Designing a nanobody against YosT

The surface this nanobody covered on YosT, an SPbeta prophage-derived putative transcriptional regulator from Bacillus subtilis, was built from helices, strands and loops. It offered aromatic and aliphatic side chains alongside several charged ones.

The target sequence was: MKITIEELPELRIAYFRNVGEYGGKQNKELMESFKKWAQLNGVFHNSVILGIPQDDPSITPKEECRYDVGVVLNEDFNVLQPAQVGKLPGGKYAVFLLDHTKEAVSEFWGNIFSEIEKNSLTMRGEPIIERYTSQMIDNHLCEVLVPIQ

The starting nanobody was: EVQLVESGGGLVQPGGSLTLSCAASGFTISAFSAAWYRQAPGKKRELVAGITTDGRTRYMDSVKGRFTISRDNAKNSVYLQMNSLRAEDTAVYYCATIIYGAFAGIEENVESKLWGQGTLVTVSS

All structures and effects on binding were computed rather than measured, so they may be mistaken. At each step, a script made replacements in the working design, the best nanobody up to that point.

1. Thr28→Ser and Phe103→Met were predicted to be tolerated, with no real gain, so the working design stayed as it was. In CDR1, Ser28 made a backbone hydrogen bond to target Glu117, which threonine had only grazed. In CDR3, the flexible methionine kept the ring's contacts with target Val105, Glu130 and Val144, traded Trp109 for Cys142, and added a backbone hydrogen bond to Glu130.

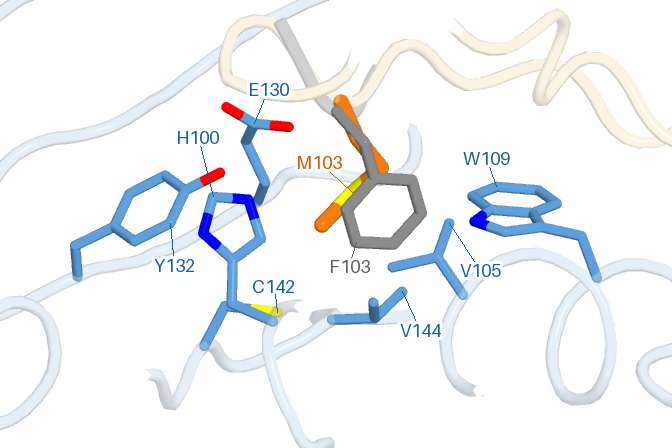
Phe103→Met is shown with the old side chain in gray, the new one in orange, and target residues including Val105, Trp109 and Cys142 in blue. Each close-up shows one of several predicted models, with close polar atoms joined by dashes; the text goes by what most predictions agree on, which may be fewer bonds.

2. Phe103→Met with Gly105→Glu, both in CDR3, ranked better and became the working design. Glycine had merely brushed target Lys28, whereas glutamate lay against target Met31 and His100 and formed a salt bridge with Lys35. Methionine packed as in step 1, which hints that the new charge pair mattered, although the glutamate was never tested alone.

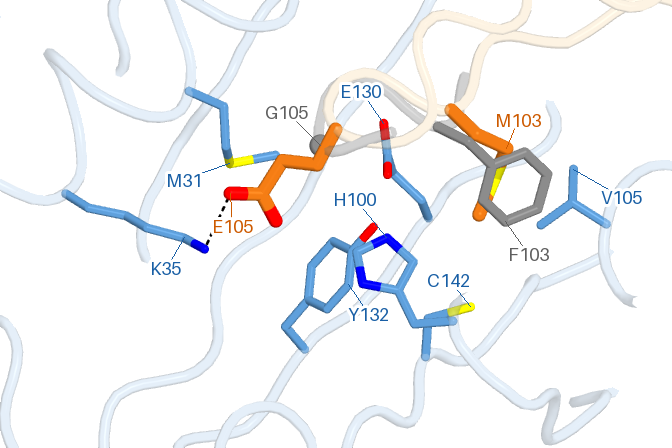
Phe103→Met and Gly105→Glu appear with target Met31, Lys35, His100 and Val105.

3. Glu107→Trp and Ser112→Tyr in CDR3 gave a poorer predicted binder and were dropped. Tryptophan extended from target Lys28 to Gly24 and Lys25, but removed a negative charge beside those lysines. Tyrosine covered more of the target helix around Phe113, giving up serine's hydrogen bond to the Trp109 backbone. The added bulk perhaps failed to repay the polar losses.

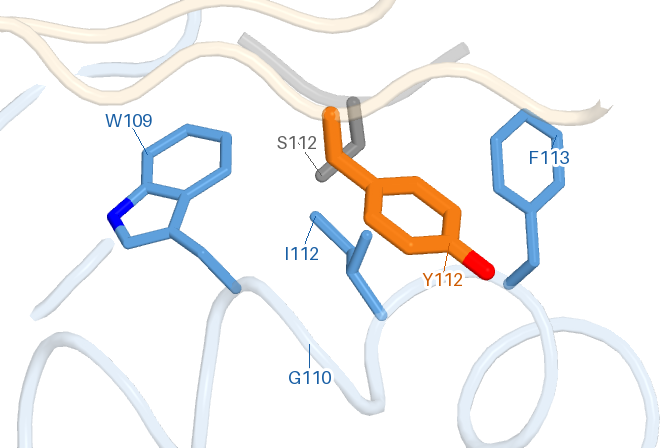
Ser112→Tyr is drawn beside target Trp109, Gly110, Ile112 and Phe113.

4. Ala31→Gly in CDR1 and Asp54→Arg in CDR2 were predicted to strengthen binding and were kept. Glycine loosened alanine's contact with target Met123 and Arg124. Arginine only skimmed the target's loops, where aspartate had made no lasting contact. These local changes do not explain the gain, though elsewhere binder Tyr100 acquired a hydrogen bond to the backbone of target Pro53.

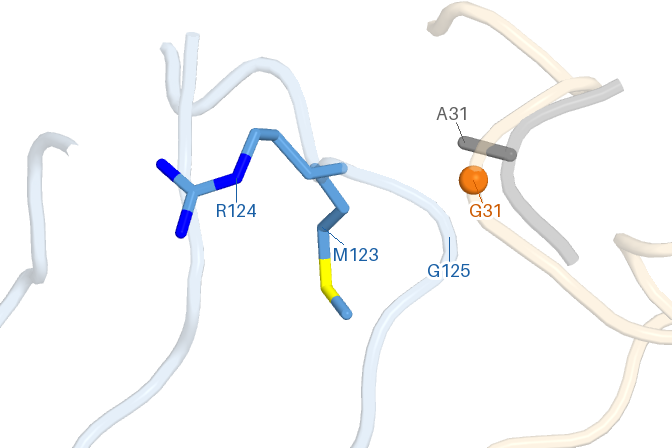
Ala31→Gly is shown with target Met123, Arg124 and Gly125.

5. With Ala102→Phe and Ala104→Asp in CDR3, the design ranked far worse, so both alanines stayed. Phenylalanine reached target Asn27 but lost Tyr22 and Pro53. Aspartate kept the backbone hydrogen bond to target Glu130, but lost Asn27 and Tyr67 and brought its negative charge close to that glutamate. Crowding and repulsion were both plausible causes.

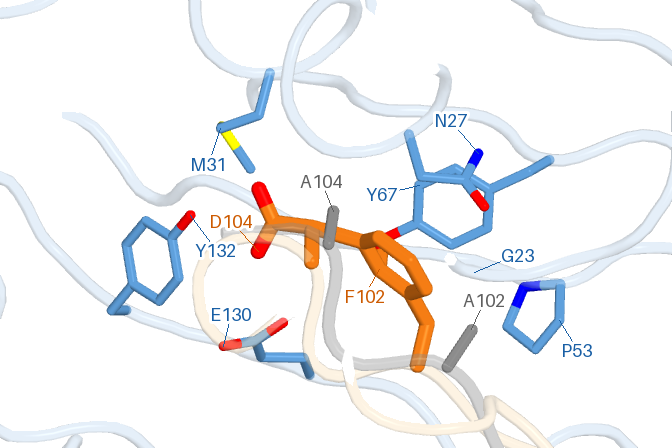
Ala102→Phe and Ala104→Asp appear among target Asn27, Met31, Tyr67 and Glu130.

6. Ile99→Trp and Glu111→His in CDR3 left the ranking about level and were not adopted. Tryptophan retained isoleucine's contacts with target Trp109, Ile112 and Phe113 and added Ile128, suggesting that this hydrophobic patch had room to spare. Histidine rested on target Pro57, in place of glutamate's hydrogen bond to Ser58.

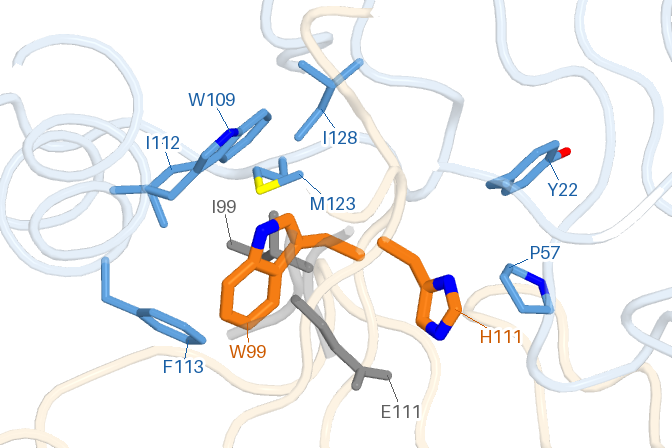
Ile99→Trp and Glu111→His are shown with target Pro57, Trp109, Phe113 and Ile128.

7. Thr52→Asp and Met103→Phe were predicted to be advantageous, and both entered the working design. In CDR2, aspartate leaned on target Ile59 as threonine had. The restored CDR3 phenylalanine regained target Trp109 while keeping Val105, Glu130 and Val144. Contact between aromatic rings may have helped, but the two side chains had looked comparable in step 1, so the credit belongs to the pair of replacements.

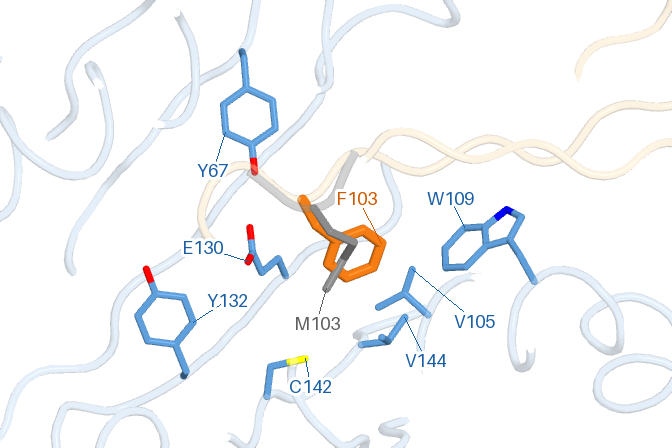
Met103→Phe is drawn among target Val105, Trp109, Glu130 and Val144.

8. Phe32→Ile and Ser112→Thr made little difference to predicted binding and were set aside. The smaller CDR1 residue kept target Met123 but no longer reached Phe113 or Ile116. In CDR3, threonine preserved serine's packing and added a hydrogen bond to the backbone of target Trp109, possibly offsetting that loss.

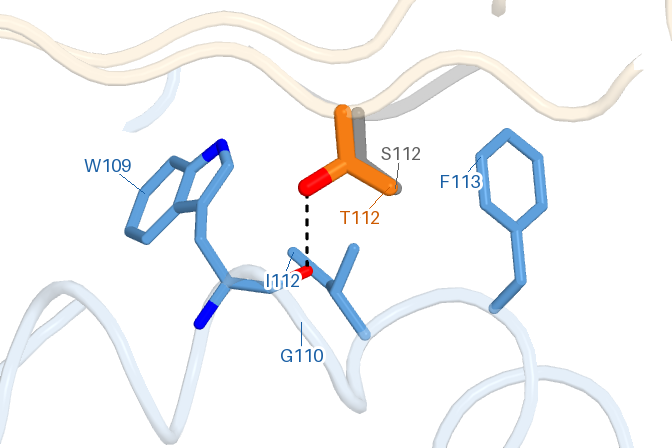
Ser112→Thr appears beside target Trp109, Ile112 and Phe113.

9. Phe32→Val and Arg56→Asn ranked about the same, leaving the working design unchanged. Valine, like isoleucine before it, held only target Met123. In CDR2, both arginine and asparagine made just glancing contact near target Ile59. The binder's ring at position 32 again seemed dispensable.

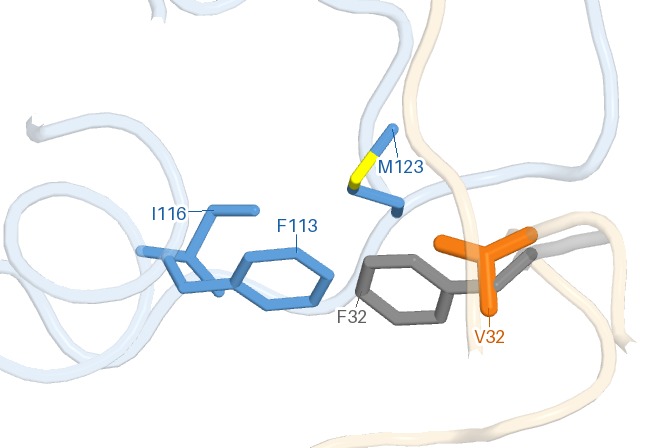
Phe32→Val is shown with target Phe113, Ile116 and Met123.

10. Tyr100→His and Phe103→Val in CDR3 were predicted to be severely damaging and were discarded. Tyrosine had spanned target Tyr22, Pro53, Asp55, Asp56 and Pro57 and hydrogen-bonded to the Pro53 backbone. Histidine found hydrogen bonds to target Asp56 and Ser58 but packed only against Pro57. Valine lost target Trp109 and Val144, so both smaller residues may have left space unfilled.

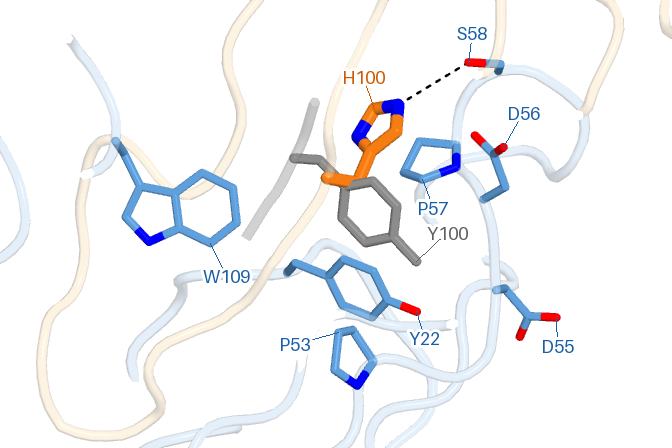
Tyr100→His is drawn with target Tyr22, Pro53, Asp56, Pro57 and Ser58.

11. Ile99→Leu with Tyr100→Phe was predicted to weaken binding, and neither CDR3 replacement was kept. Leucine shifted its packing from target Trp109 and Phe113 toward Met123 and Ile128. Phenylalanine, lacking the hydroxyl, lost the hydrogen bond to target Pro53 and the contacts with Asp55 and Asp56. Either change could have accounted for the decline.

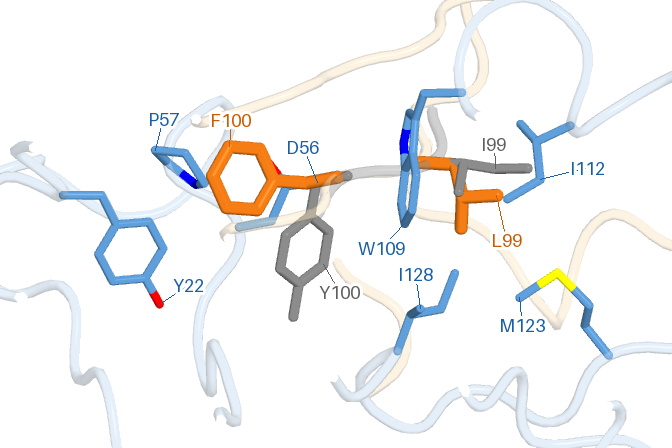
Ile99→Leu and Tyr100→Phe appear with target Tyr22, Pro57, Ile112 and Ile128.

12. Arg54→Gln and Glu111→Met were predicted to be tolerated without benefit and were not carried forward. In CDR2, glutamine removed a positive charge near target Arg66, but also a hydrogen bond to the backbone of the target's own Gln54. In CDR3, methionine settled against target Pro57 and Ser58, where glutamate had made little contact. The gains and losses may have cancelled.

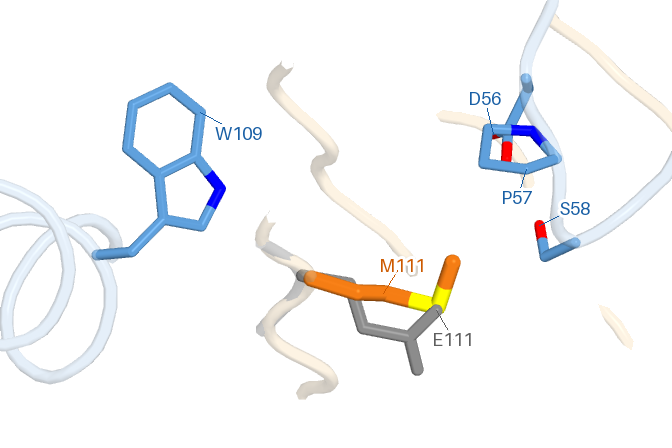
Glu111→Met is shown near target Asp56, Pro57, Ser58 and Trp109.

13. Ala104→Thr and Glu105→Tyr in CDR3 produced a much poorer predicted binder, which was rejected. Threonine added hydrogen bonds to target Glu130 and Tyr132 but lost alanine's contacts with Asn27 and Tyr67. Tyrosine lay against target Lys28, His100 and Lys102, without glutamate's salt bridge to Lys35. The new bonds apparently could not make up for a disturbed fit, a missing charge pair, or both.

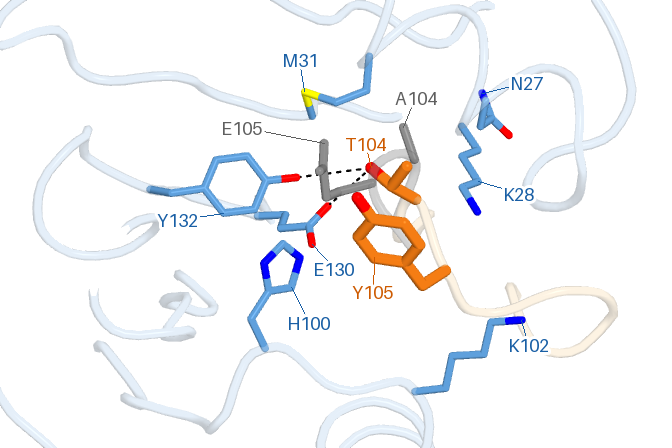
Ala104→Thr and Glu105→Tyr are drawn among target Lys28, Met31, His100 and Glu130.

14. Ile106→Leu, Asn109→Val and Val110→Tyr in CDR3 were together predicted to boost binding and joined the working design. Leucine covered the same target residues as isoleucine: His100, Thr101, Lys102 and Val105. Valine offered target Tyr22 a nonpolar neighbor in place of an amide, while losing Gly23. Tyrosine kept target Val105 and Trp109 and added Ser106. Fuller coverage of hydrophobic surface was a plausible explanation, though no single replacement was isolated.

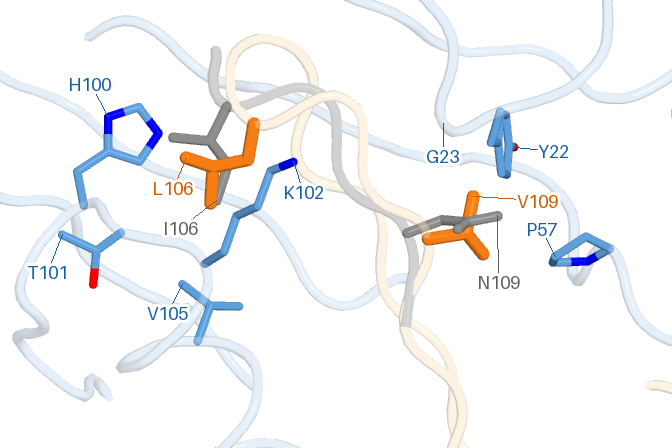
Ile106→Leu and Asn109→Val appear with target Tyr22, His100, Lys102 and Val105.

15. Leu106→Asn and Tyr110→Ser ranked far worse and were abandoned. Asparagine exchanged leucine's broad packing for a hydrogen bond to target His100, and serine touched only target Trp109. Both CDR3 positions lost target Val105, which suggests that small polar groups were poor substitutes for larger, more hydrophobic ones along this helix.

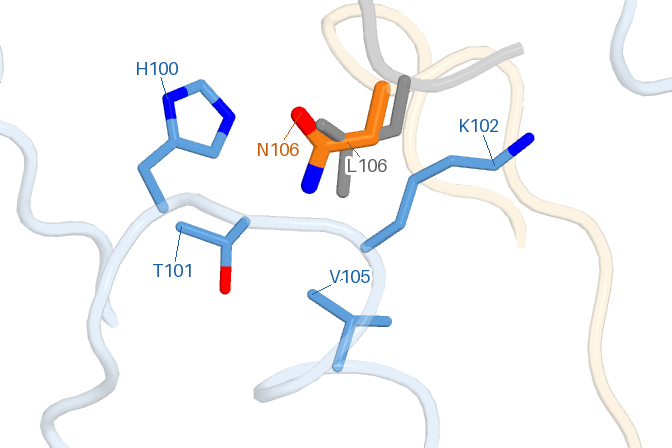
Leu106→Asn is shown beside target His100, Thr101, Lys102 and Val105.

16. Glu107→Gln and Val109→Pro in CDR3 were predicted to diminish binding, so the working design stood. Neutral glutamine still touched target Lys28 but lost the salt bridge to it, along with contacts to Gly24 and Lys25. Proline met target Tyr22 as valine had, although its rigid backbone may have altered the loop. Binder Glu108 also lost its salt bridge to target Lys102.

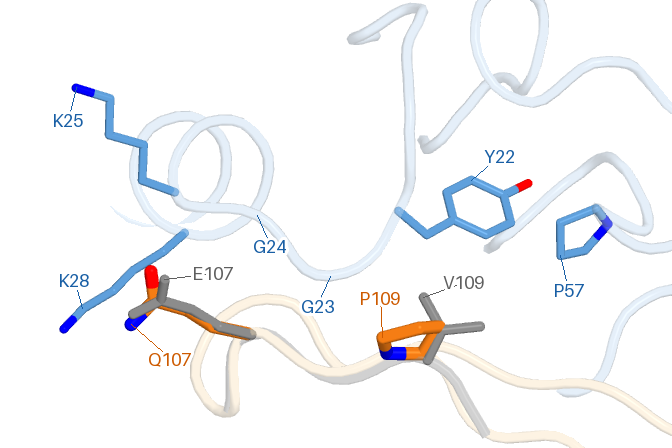
Glu107→Gln and Val109→Pro are drawn with target Tyr22, Gly24, Lys25 and Lys28.

The best design came from step 14 and ranked far better than the start, with a confidently predicted interface. It carried Ala31→Gly, Thr52→Asp, Asp54→Arg, Gly105→Glu, Ile106→Leu, Asn109→Val and Val110→Tyr, with position 103 back at phenylalanine.

Its sequence was: EVQLVESGGGLVQPGGSLTLSCAASGFTISGFSAAWYRQAPGKKRELVAGIDTRGRTRYMDSVKGRFTISRDNAKNSVYLQMNSLRAEDTAVYYCATIIYGAFAELEEVYESKLWGQGTLVTVSS

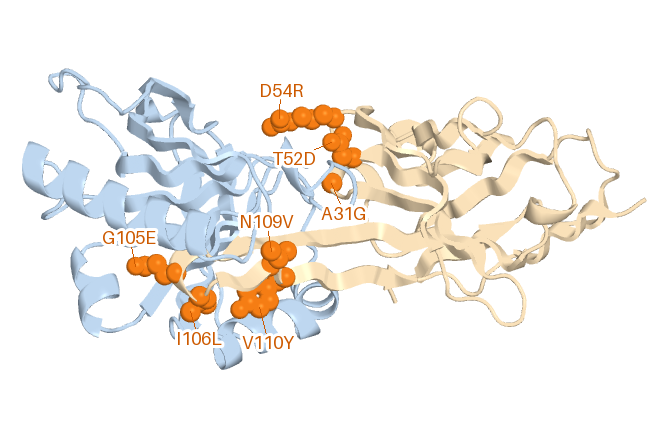
The whole final complex is shown with the target in pale blue, the binder in pale orange, and side chains that differ from the start as orange spheres.

Because replacements came in groups, the preferences of single positions are inferences. The predictions favored an interface carried by CDR3, with a hydrophobic residue at binder position 99 against target Phe113, tyrosine at 100 against the target's Pro53 loop, and a large nonpolar residue such as phenylalanine at 103. They also favored small alanines at 102 and 104 beside target Tyr67, and binder Leu106, Val109 and Tyr110 over target Val105, Tyr22 and Trp109. Around this core, binder glutamates 105, 107 and 108 paired with target Lys35, Lys28 and Lys102, respectively.

Binder positions 32 and 111 were more forgiving. The predictions argued against bulk at 102, a larger or acidic residue at 104, smaller residues at 100 and 103, small polar ones at 106 and 110, and removing the negative charges that faced the target's lysines.